The target, an acetyltransferase: MTPQECWNEYKAINPEIGDEIDAWAFGVAPDLLAELVVQGVKTATASAYDEYVHYEEELPKVGDLDVVLDGQGQAVAIIETTKVTVLPFRDVSADHAYKEGEGDRSLAYWCQVHEELFTKWLAEIGLSFSPASKVVLEEFQVVYKSVKD

The starting design, an 83-residue minibinder: HMTPAEKAQDAANKAIIAWYQRRFAKHLVRILKYVFKLRFELSRAQGDEELRRELREKLAAAEALFEKQLKRNIAEKEAAAQQ

Structure prediction before any mutation:
């Protein structure tokens, strides 16, 4: 199922949604993480605040819809943002790390993986990352599954 | 408010974005969206040479980053396919 087909199916249920489709796959283990989202194990994600500034993007908002893709670019679910938190990296909670559903779901694992990732991505735009650097945390819920059962 | 020509270009850009969204990571698509944003801003900056110089520099850097990241994404996909 393409992102457009998935969006059209959801629009038939919820005709108030717009025509702009934001579809993406996770950058690491896209099949695994997409499955974790469909199963309700992964209910949160994180990004570096300075990327929003650099690319001149609006921050995510509660109510935003995204089409989650697998590693083959097929739509698996539509998620709705339910909470947005901006805070220093060092202040991210174990509760958030658990909601991200990755690895052993520990804060230590989450911090190790995300510090490395954000350092790499920010360095490419000439910026550094530190424990004081802001991150954007999003919580979300699945509002439509394109994969039945 | 966009002109008809700008609307046509926006529609073409969205089709290209959709093609990349199905094949590449969100990070790469973010860079591509920024490239299209800068091109649009540059097209509207006629008569402001200081702003045009600034936008050309940002655009060149963003295009170079996109090419670099596209090459990385292709290499990563090829490595994963061999696993």
């Amino acid at each position: 199922m393409t992102p457009q087909e998935c969006w059209n199916e959801y629009k038939a249920i919820n005709p108030e949604i717009g025509d702009e489709i934001d579809a993406w796959a996770f950058g690491v283990a896209p099949d695994l993480l997409a499955e974790l989202v469909v199963q309700g194990v992964k209910t949160a994600t994180a990004s570096a605040y300075d990327e929003y500034v650099h690319y001149e993007e609006e921050l995510p908002k509660v109510g935003d819809l995204d089409v989650v893709l697998d590693g083959q670019g097929q739509a698996v679910a539509i998620i709705e943002t339910t909470k947005v938190t901006v805070l220093p990296f060092r202040d991210v909670s174990a509760d958030h790390a658990y909601k991200e559903g990755e690895g052993d779901r520990s804060l230590a694992y989450w911090c190790q993986v995300h510090e490395e990732l954000f350092t790499k991505w920010l360095a490419e735009i000439g910026l550094s990352f530190s424990p004081a650097s802001k991150v954007v945390l999003e919580e979300f819920q699945v509002v439509y599954k394109s994969v039945k059962d | 408010h966009m002109t008809p020509a700008e609307k046509a270009q926006d529609a073409a850009n969205k089709a290209i974005i959709a093609w990349y969204q199905r094949r590449f990571a969100k990070h790469l698509v973010r860079i591509l969206k920024y490239v299209f944003k800068l091109r649009f801003e540059l097209s509207r900056a006629q008569g402001d040479e200081e702003l045009r110089r600034e936008l050309r520099e940002k655009l060149a850097a963003a295009e170079a980053l996109f090419e670099k990241q596209l090459k990385r994404n292709i290499a990563e996909k090829e490595a994963a396919a061999q696993q």

The site combined a strand segment of the target (D22, A23, W24), an acidic and aromatic stretch from E51 to E57, and a helix carrying K120, W121, E124 and I125. Binder helix 1 lay near target P3, E20 and A23, helix 2 covered Y55 and the surrounding acids, and helix 3 reached E124. All structures and binding outcomes here were computed, not measured. Each round was built on and compared with the baseline, the best design up to that point.

Round 1 made the changes K26S/K37R, and the binder was predicted to bind less strongly. In helix 2, K26 had rested against target W24, whereas the serine hydrogen bonded to the backbone of target A25. Binder position 37 exchanged its contact with target E56 for a hydrogen bond to the Y55 backbone. Losing a long side chain against the tryptophan may have outweighed the new bonds, but neither change was tested alone.

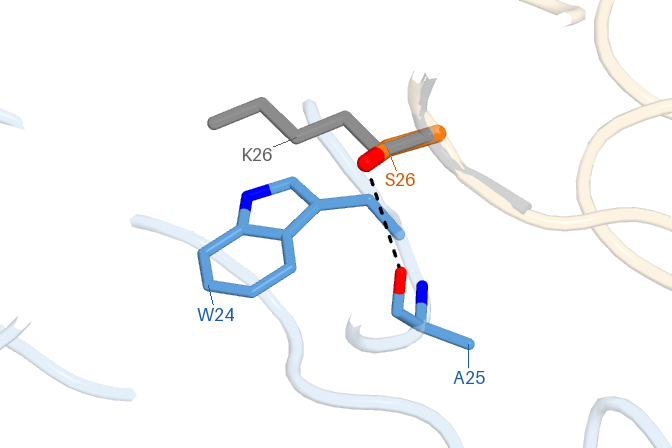
K26S beside target W24 and A25, with the old side chain gray, the new one orange and target residues blue. Throughout, dashed lines are the polar contacts of just the one model drawn; the text counts only contacts that most of the models share.

With K33N/E41Y in round 2, predicted affinity fell far below the baseline. Binder K33, in helix 2, had formed a salt bridge with target D22, which a neutral asparagine could not keep. The binder adopted a different pose, with N33 against target W121 and Y41 against target V28, so the loss could not be assigned to either change.

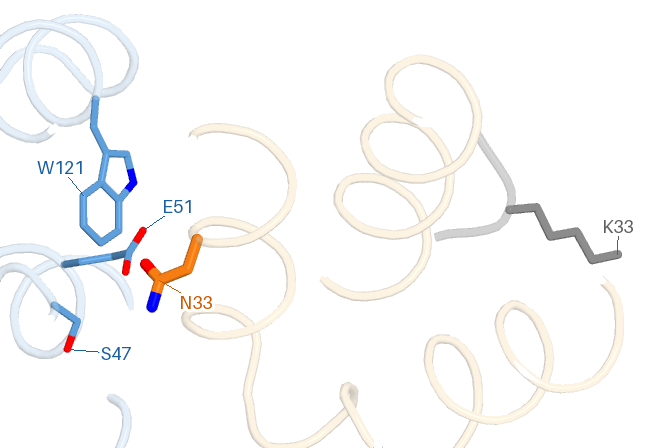
K33N near target S47, E51 and W121, with the old binder laid onto the new pose.

Q69V, in round 3, was worth a look because it severely impaired modelled binding. The glutamine, in helix 3, had hydrogen bonded to target E124, and the valine variant could not be placed reliably on the target. Valine has no polar side-chain group, so the starting design may have depended on that bond to position helix 3.

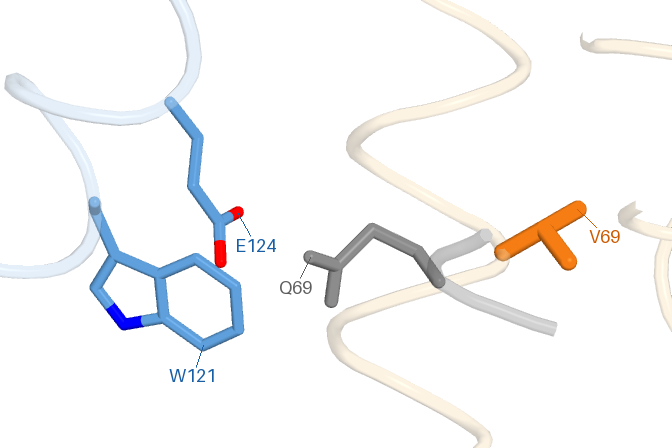
Q69V near target W121 and E124, with the variant laid onto the earlier design's pose.

When round 4 applied Q69V/E78A, the binder was again expected to bind far less strongly. Binder E78, farther along helix 3, had made no consistent contact with the target. Replacing it did not make up for losing the glutamine, and the binding orientation remained uncertain.

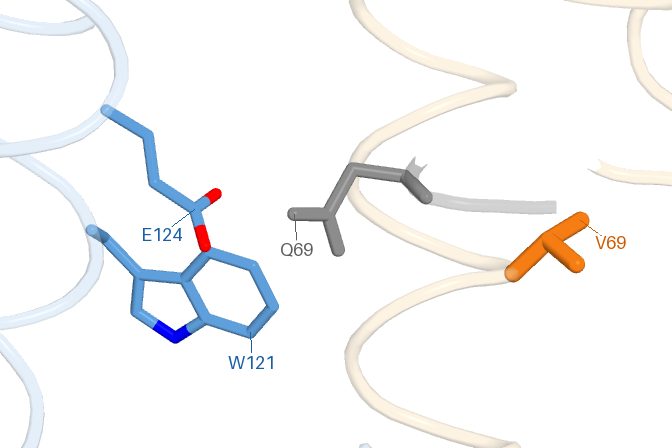
Q69V in the double variant, laid onto the earlier design's pose, with target W121 and E124.

Following L65F in round 5, computed affinity was about the same. The leucine, in helix 3, had only grazed target Y55, E124 and I125, while the larger phenylalanine settled against E124 and I125. There was apparently room for a ring but little reward for it, and L65 stayed.

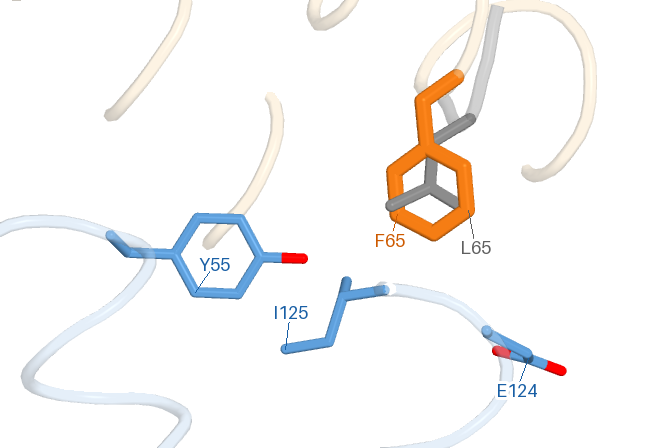
L65F with target Y55, E124 and I125.

R30M/R53A merited attention in round 6 because it weakened predicted binding. Binder R30, in helix 2, had formed salt bridges with target E51 and E57 while lying against Y55. Methionine touched those residues and Y52 but offered the acids no charge. Nearby, binder K37 gained a salt bridge to target E57, and binder K58 lost its own to E56. Binder position 53 had no lasting contact before or after.

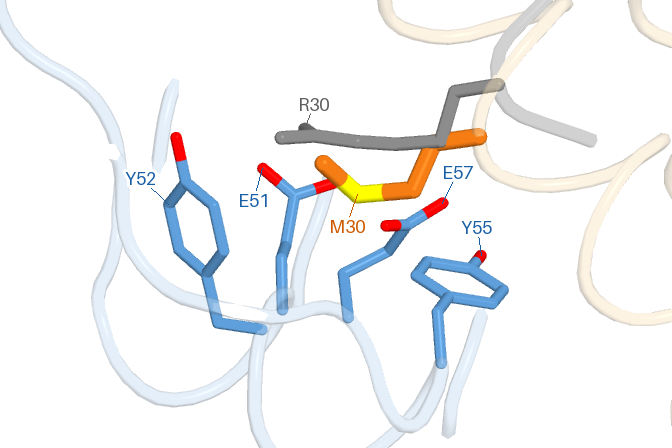
R30M in the double variant, with target E51, Y52, Y55 and E57.

Given R30M alone in round 7, the binder was also predicted to bind less strongly. Methionine lay against target Y52, Y55 and E57, and binder K37 and K58 shifted as before. The loss therefore did not require R53A, and nonpolar contact seemed a poor substitute for a positive charge between target E51 and E57.

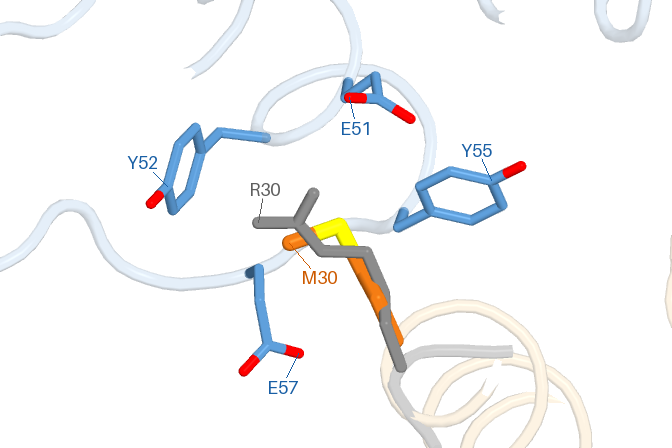
R30M alone, with target E51, Y52, Y55 and E57.

After R72E in round 8, modelled affinity increased. The arginine, in helix 3, had formed a salt bridge with target E124 but also sat close to the positive K120. The glutamate only brushed K120, while binder H27 gained a hydrogen bond to target E124 and binder L65 and Q69 closed against that residue. Relief of repulsion probably let the helix sit better. R72E entered the baseline.

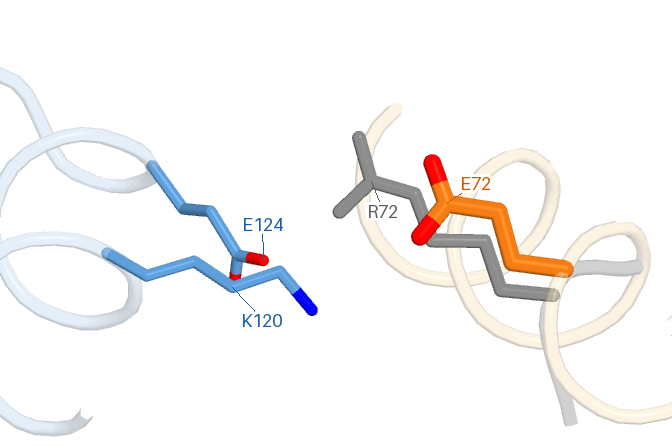
R72E with target K120 and E124.

Round 9's I31V was of interest because it hardly moved predicted binding. Both side chains, in helix 2, rested on target Y55, suggesting that the smaller branched residue covered the ring adequately. Contacts shifted elsewhere, including a new salt bridge from binder K68 to target E124, without a net benefit. I31 was retained.

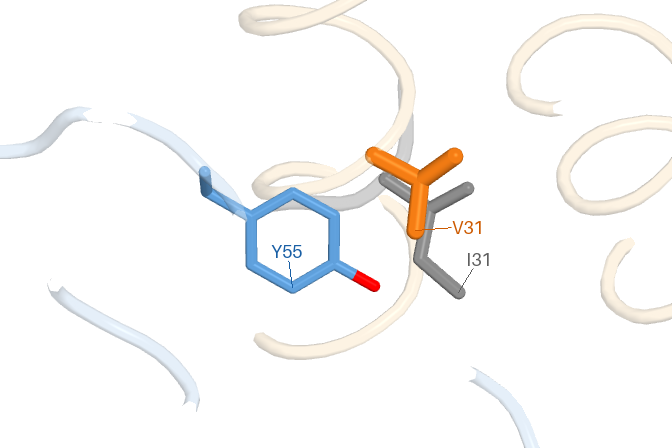
I31V with target Y55.

Once E41K was introduced in round 10, the binder was expected to bind more strongly. The glutamate, in helix 2, had been close to the like charge of target E56, and lysine formed a salt bridge there instead, while binder K58 lost its bridge to E56. Binder K37 gained hydrogen bonds to the backbone of target Y55 and E56, and binder Y34 reached target H54. Turning repulsion into attraction was the likely cause, and E41K joined R72E in the baseline.

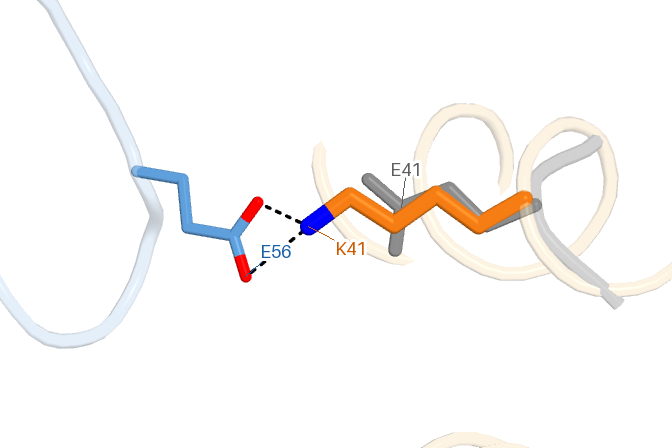
E41K with target E56.

With A25S/Q69V in round 11, computed affinity rose. In a binder loop, A25 had touched target G27, whereas the serine had no stable partner. V69 gave up the hydrogen bond to target E124 and scarcely reached it, while binder R22 gained contact with target T2 and a hydrogen bond to the G73 backbone. The contrast with rounds 3 and 4 may reflect binder H27 now holding target E124, making the glutamine dispensable, though A25S could also have contributed. Both changes were carried forward, their separate effects unknown.

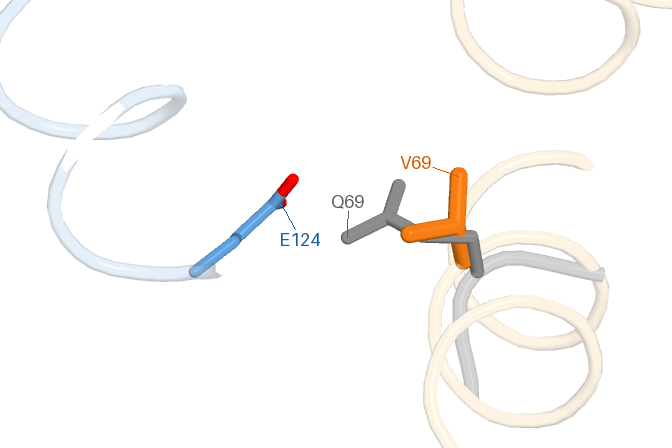
Q69V with target E124.

R22E, in round 12, was worth noting because it left modelled binding about level. The glutamate, in helix 1, kept contact with target P3 but lost T2 and the hydrogen bond to G73. Those contacts thus seemed to add little, which made them a doubtful explanation for round 11. The baseline kept R22.

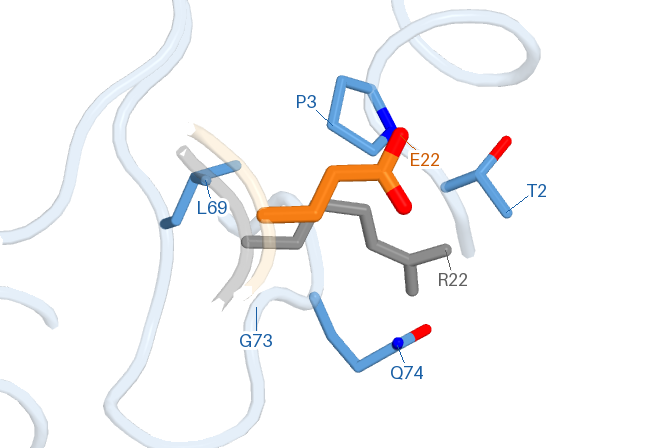
R22E with target T2, P3, L69, G73 and Q74.

Changed by H27I/L65K in round 13, the binder was predicted to bind far less strongly. H27, in helix 2, had lain against target W121 and hydrogen bonded to E124, while isoleucine did neither and touched Y55. Binder K65 added a hydrogen bond to the target E124 backbone, but a salt bridge that binder E72 had by then formed with target K120 disappeared. Loss of the histidine was a plausible cause, although L65K could have shared the blame.

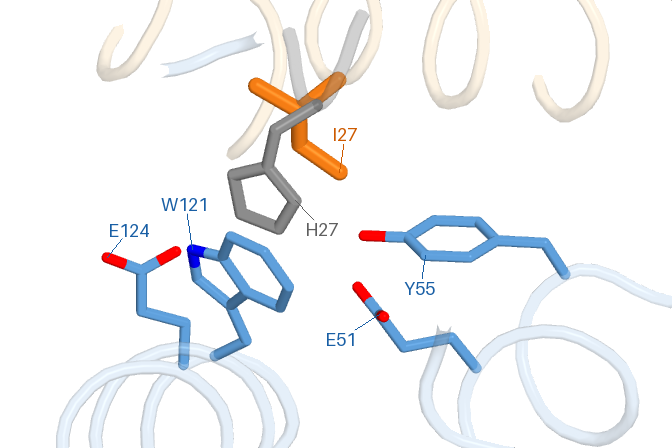
H27I with target E51, Y55, W121 and E124.

Following R30K in round 14, predicted affinity was roughly maintained. Lysine kept the salt bridge to target E51 and still lay along Y55 and E57, though it no longer paired with the charge of E57. Set beside R30M, this suggested that positive charge mattered more than arginine's particular shape. R30 remained in the baseline.

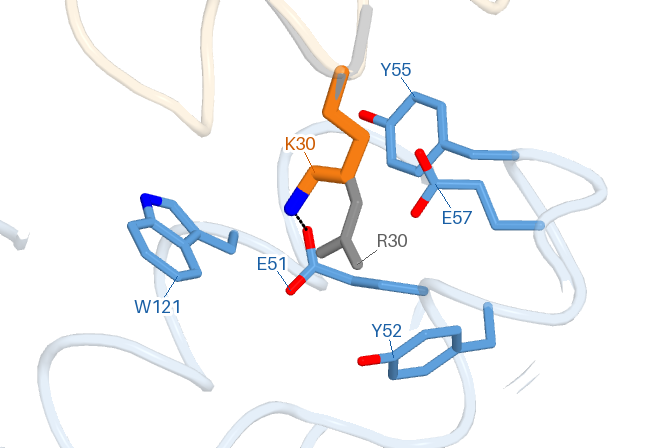
R30K with target E51, Y52, Y55, E57 and W121.

R30K/L65F deserved a look in round 15 because it sharply reduced computed binding. Binder K30 still paired with target E51 but left Y55, and binder F65 met target E124 and I125. Binder H27 lost its hold on target W121 and E124, as position 27 had in round 13. Each change had been tolerated alone, but L65F only in the starting design, so the ring may have conflicted with either K30 or the changes adopted since.

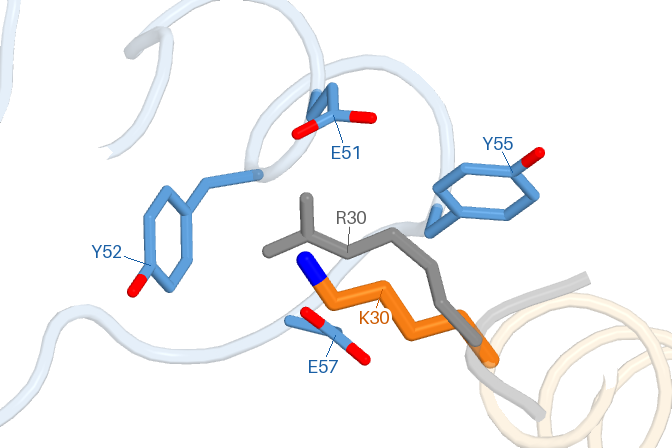
R30K in the double variant, with target E51, Y52, Y55 and E57.

Carrying R22V in round 16, the binder was expected to bind about as strongly as the baseline. Valine, like glutamate, retained only the contact with target P3. Positive, negative and nonpolar side chains had now fared alike, suggesting little chemical preference at this position. The change was not adopted.

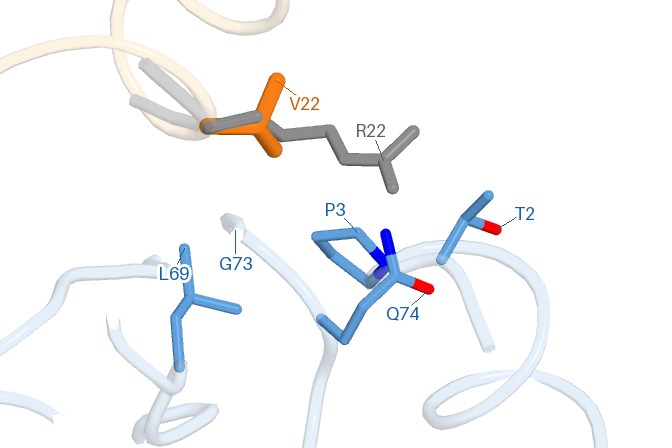
R22V with target T2, P3, L69, G73 and Q74.

After L28A in round 17, modelled affinity was essentially unchanged. Neither leucine nor alanine at this helix 2 position made a persistent contact with the target, which probably explained the indifference. The baseline kept L28.

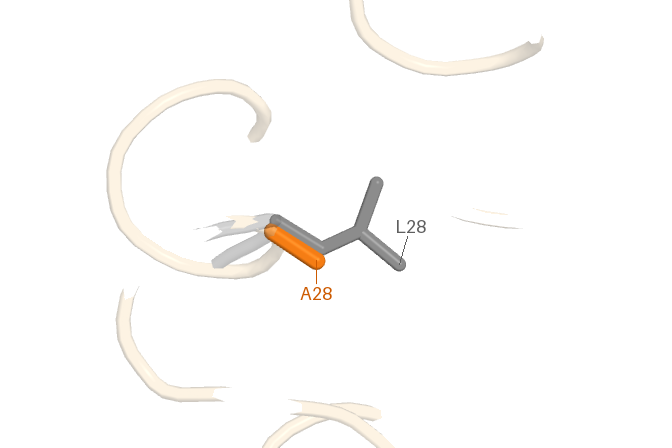
L28A, with no target residue close enough to be drawn.

The best design in the series was that of round 11, carrying A25S/E41K/Q69V/R72E: HMTPAEKAQDAANKAIIAWYQRRFSKHLVRILKYVFKLRFKLSRAQGDEELRRELREKLAAAEALFEKVLKENIAEKEAAAQQ

It was predicted to bind far more strongly than the starting design, and its interface was modelled with confidence.

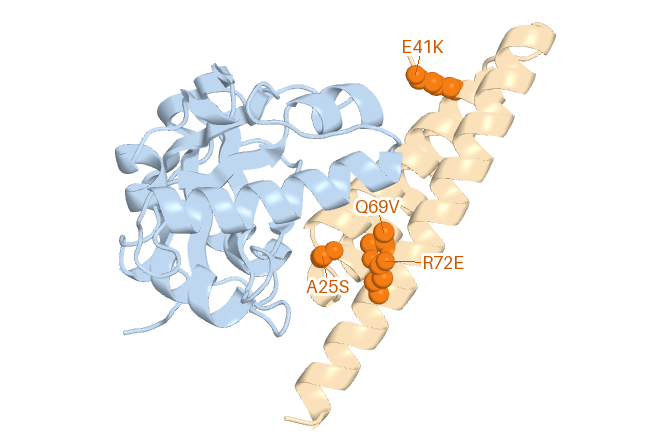
The whole final complex, with the target pale blue, the binder pale orange and side chains that differ from the start as orange spheres.

Overall, the predictions favored a binder whose helix 2 presented positive side chains to the target's acidic stretch: arginine or lysine at position 30 for target E51, and lysine at 41 for target E56. Isoleucine or valine at binder position 31 served to cover target Y55. They also favored keeping binder H27 against target W121 and E124, binder K26 on target W24, and binder K33 paired with target D22, although these were only ever altered alongside another change. Binder K14, Q21 and Y34 contacted the target but were never varied.

On helix 3, the predictions preferred glutamate to arginine at binder position 72, next to target K120, and leucine was the safest residue at 65. Binder positions 22 and 28 tolerated the replacements tried. The choices to avoid were an uncharged methionine at binder position 30, like charges facing target E56 or K120, and combinations that drew binder H27 away from its partners. Valine at 69 was favored only in company with A25S, E41K and R72E, so a change's predicted effect needed checking again whenever the rest of the binder had changed.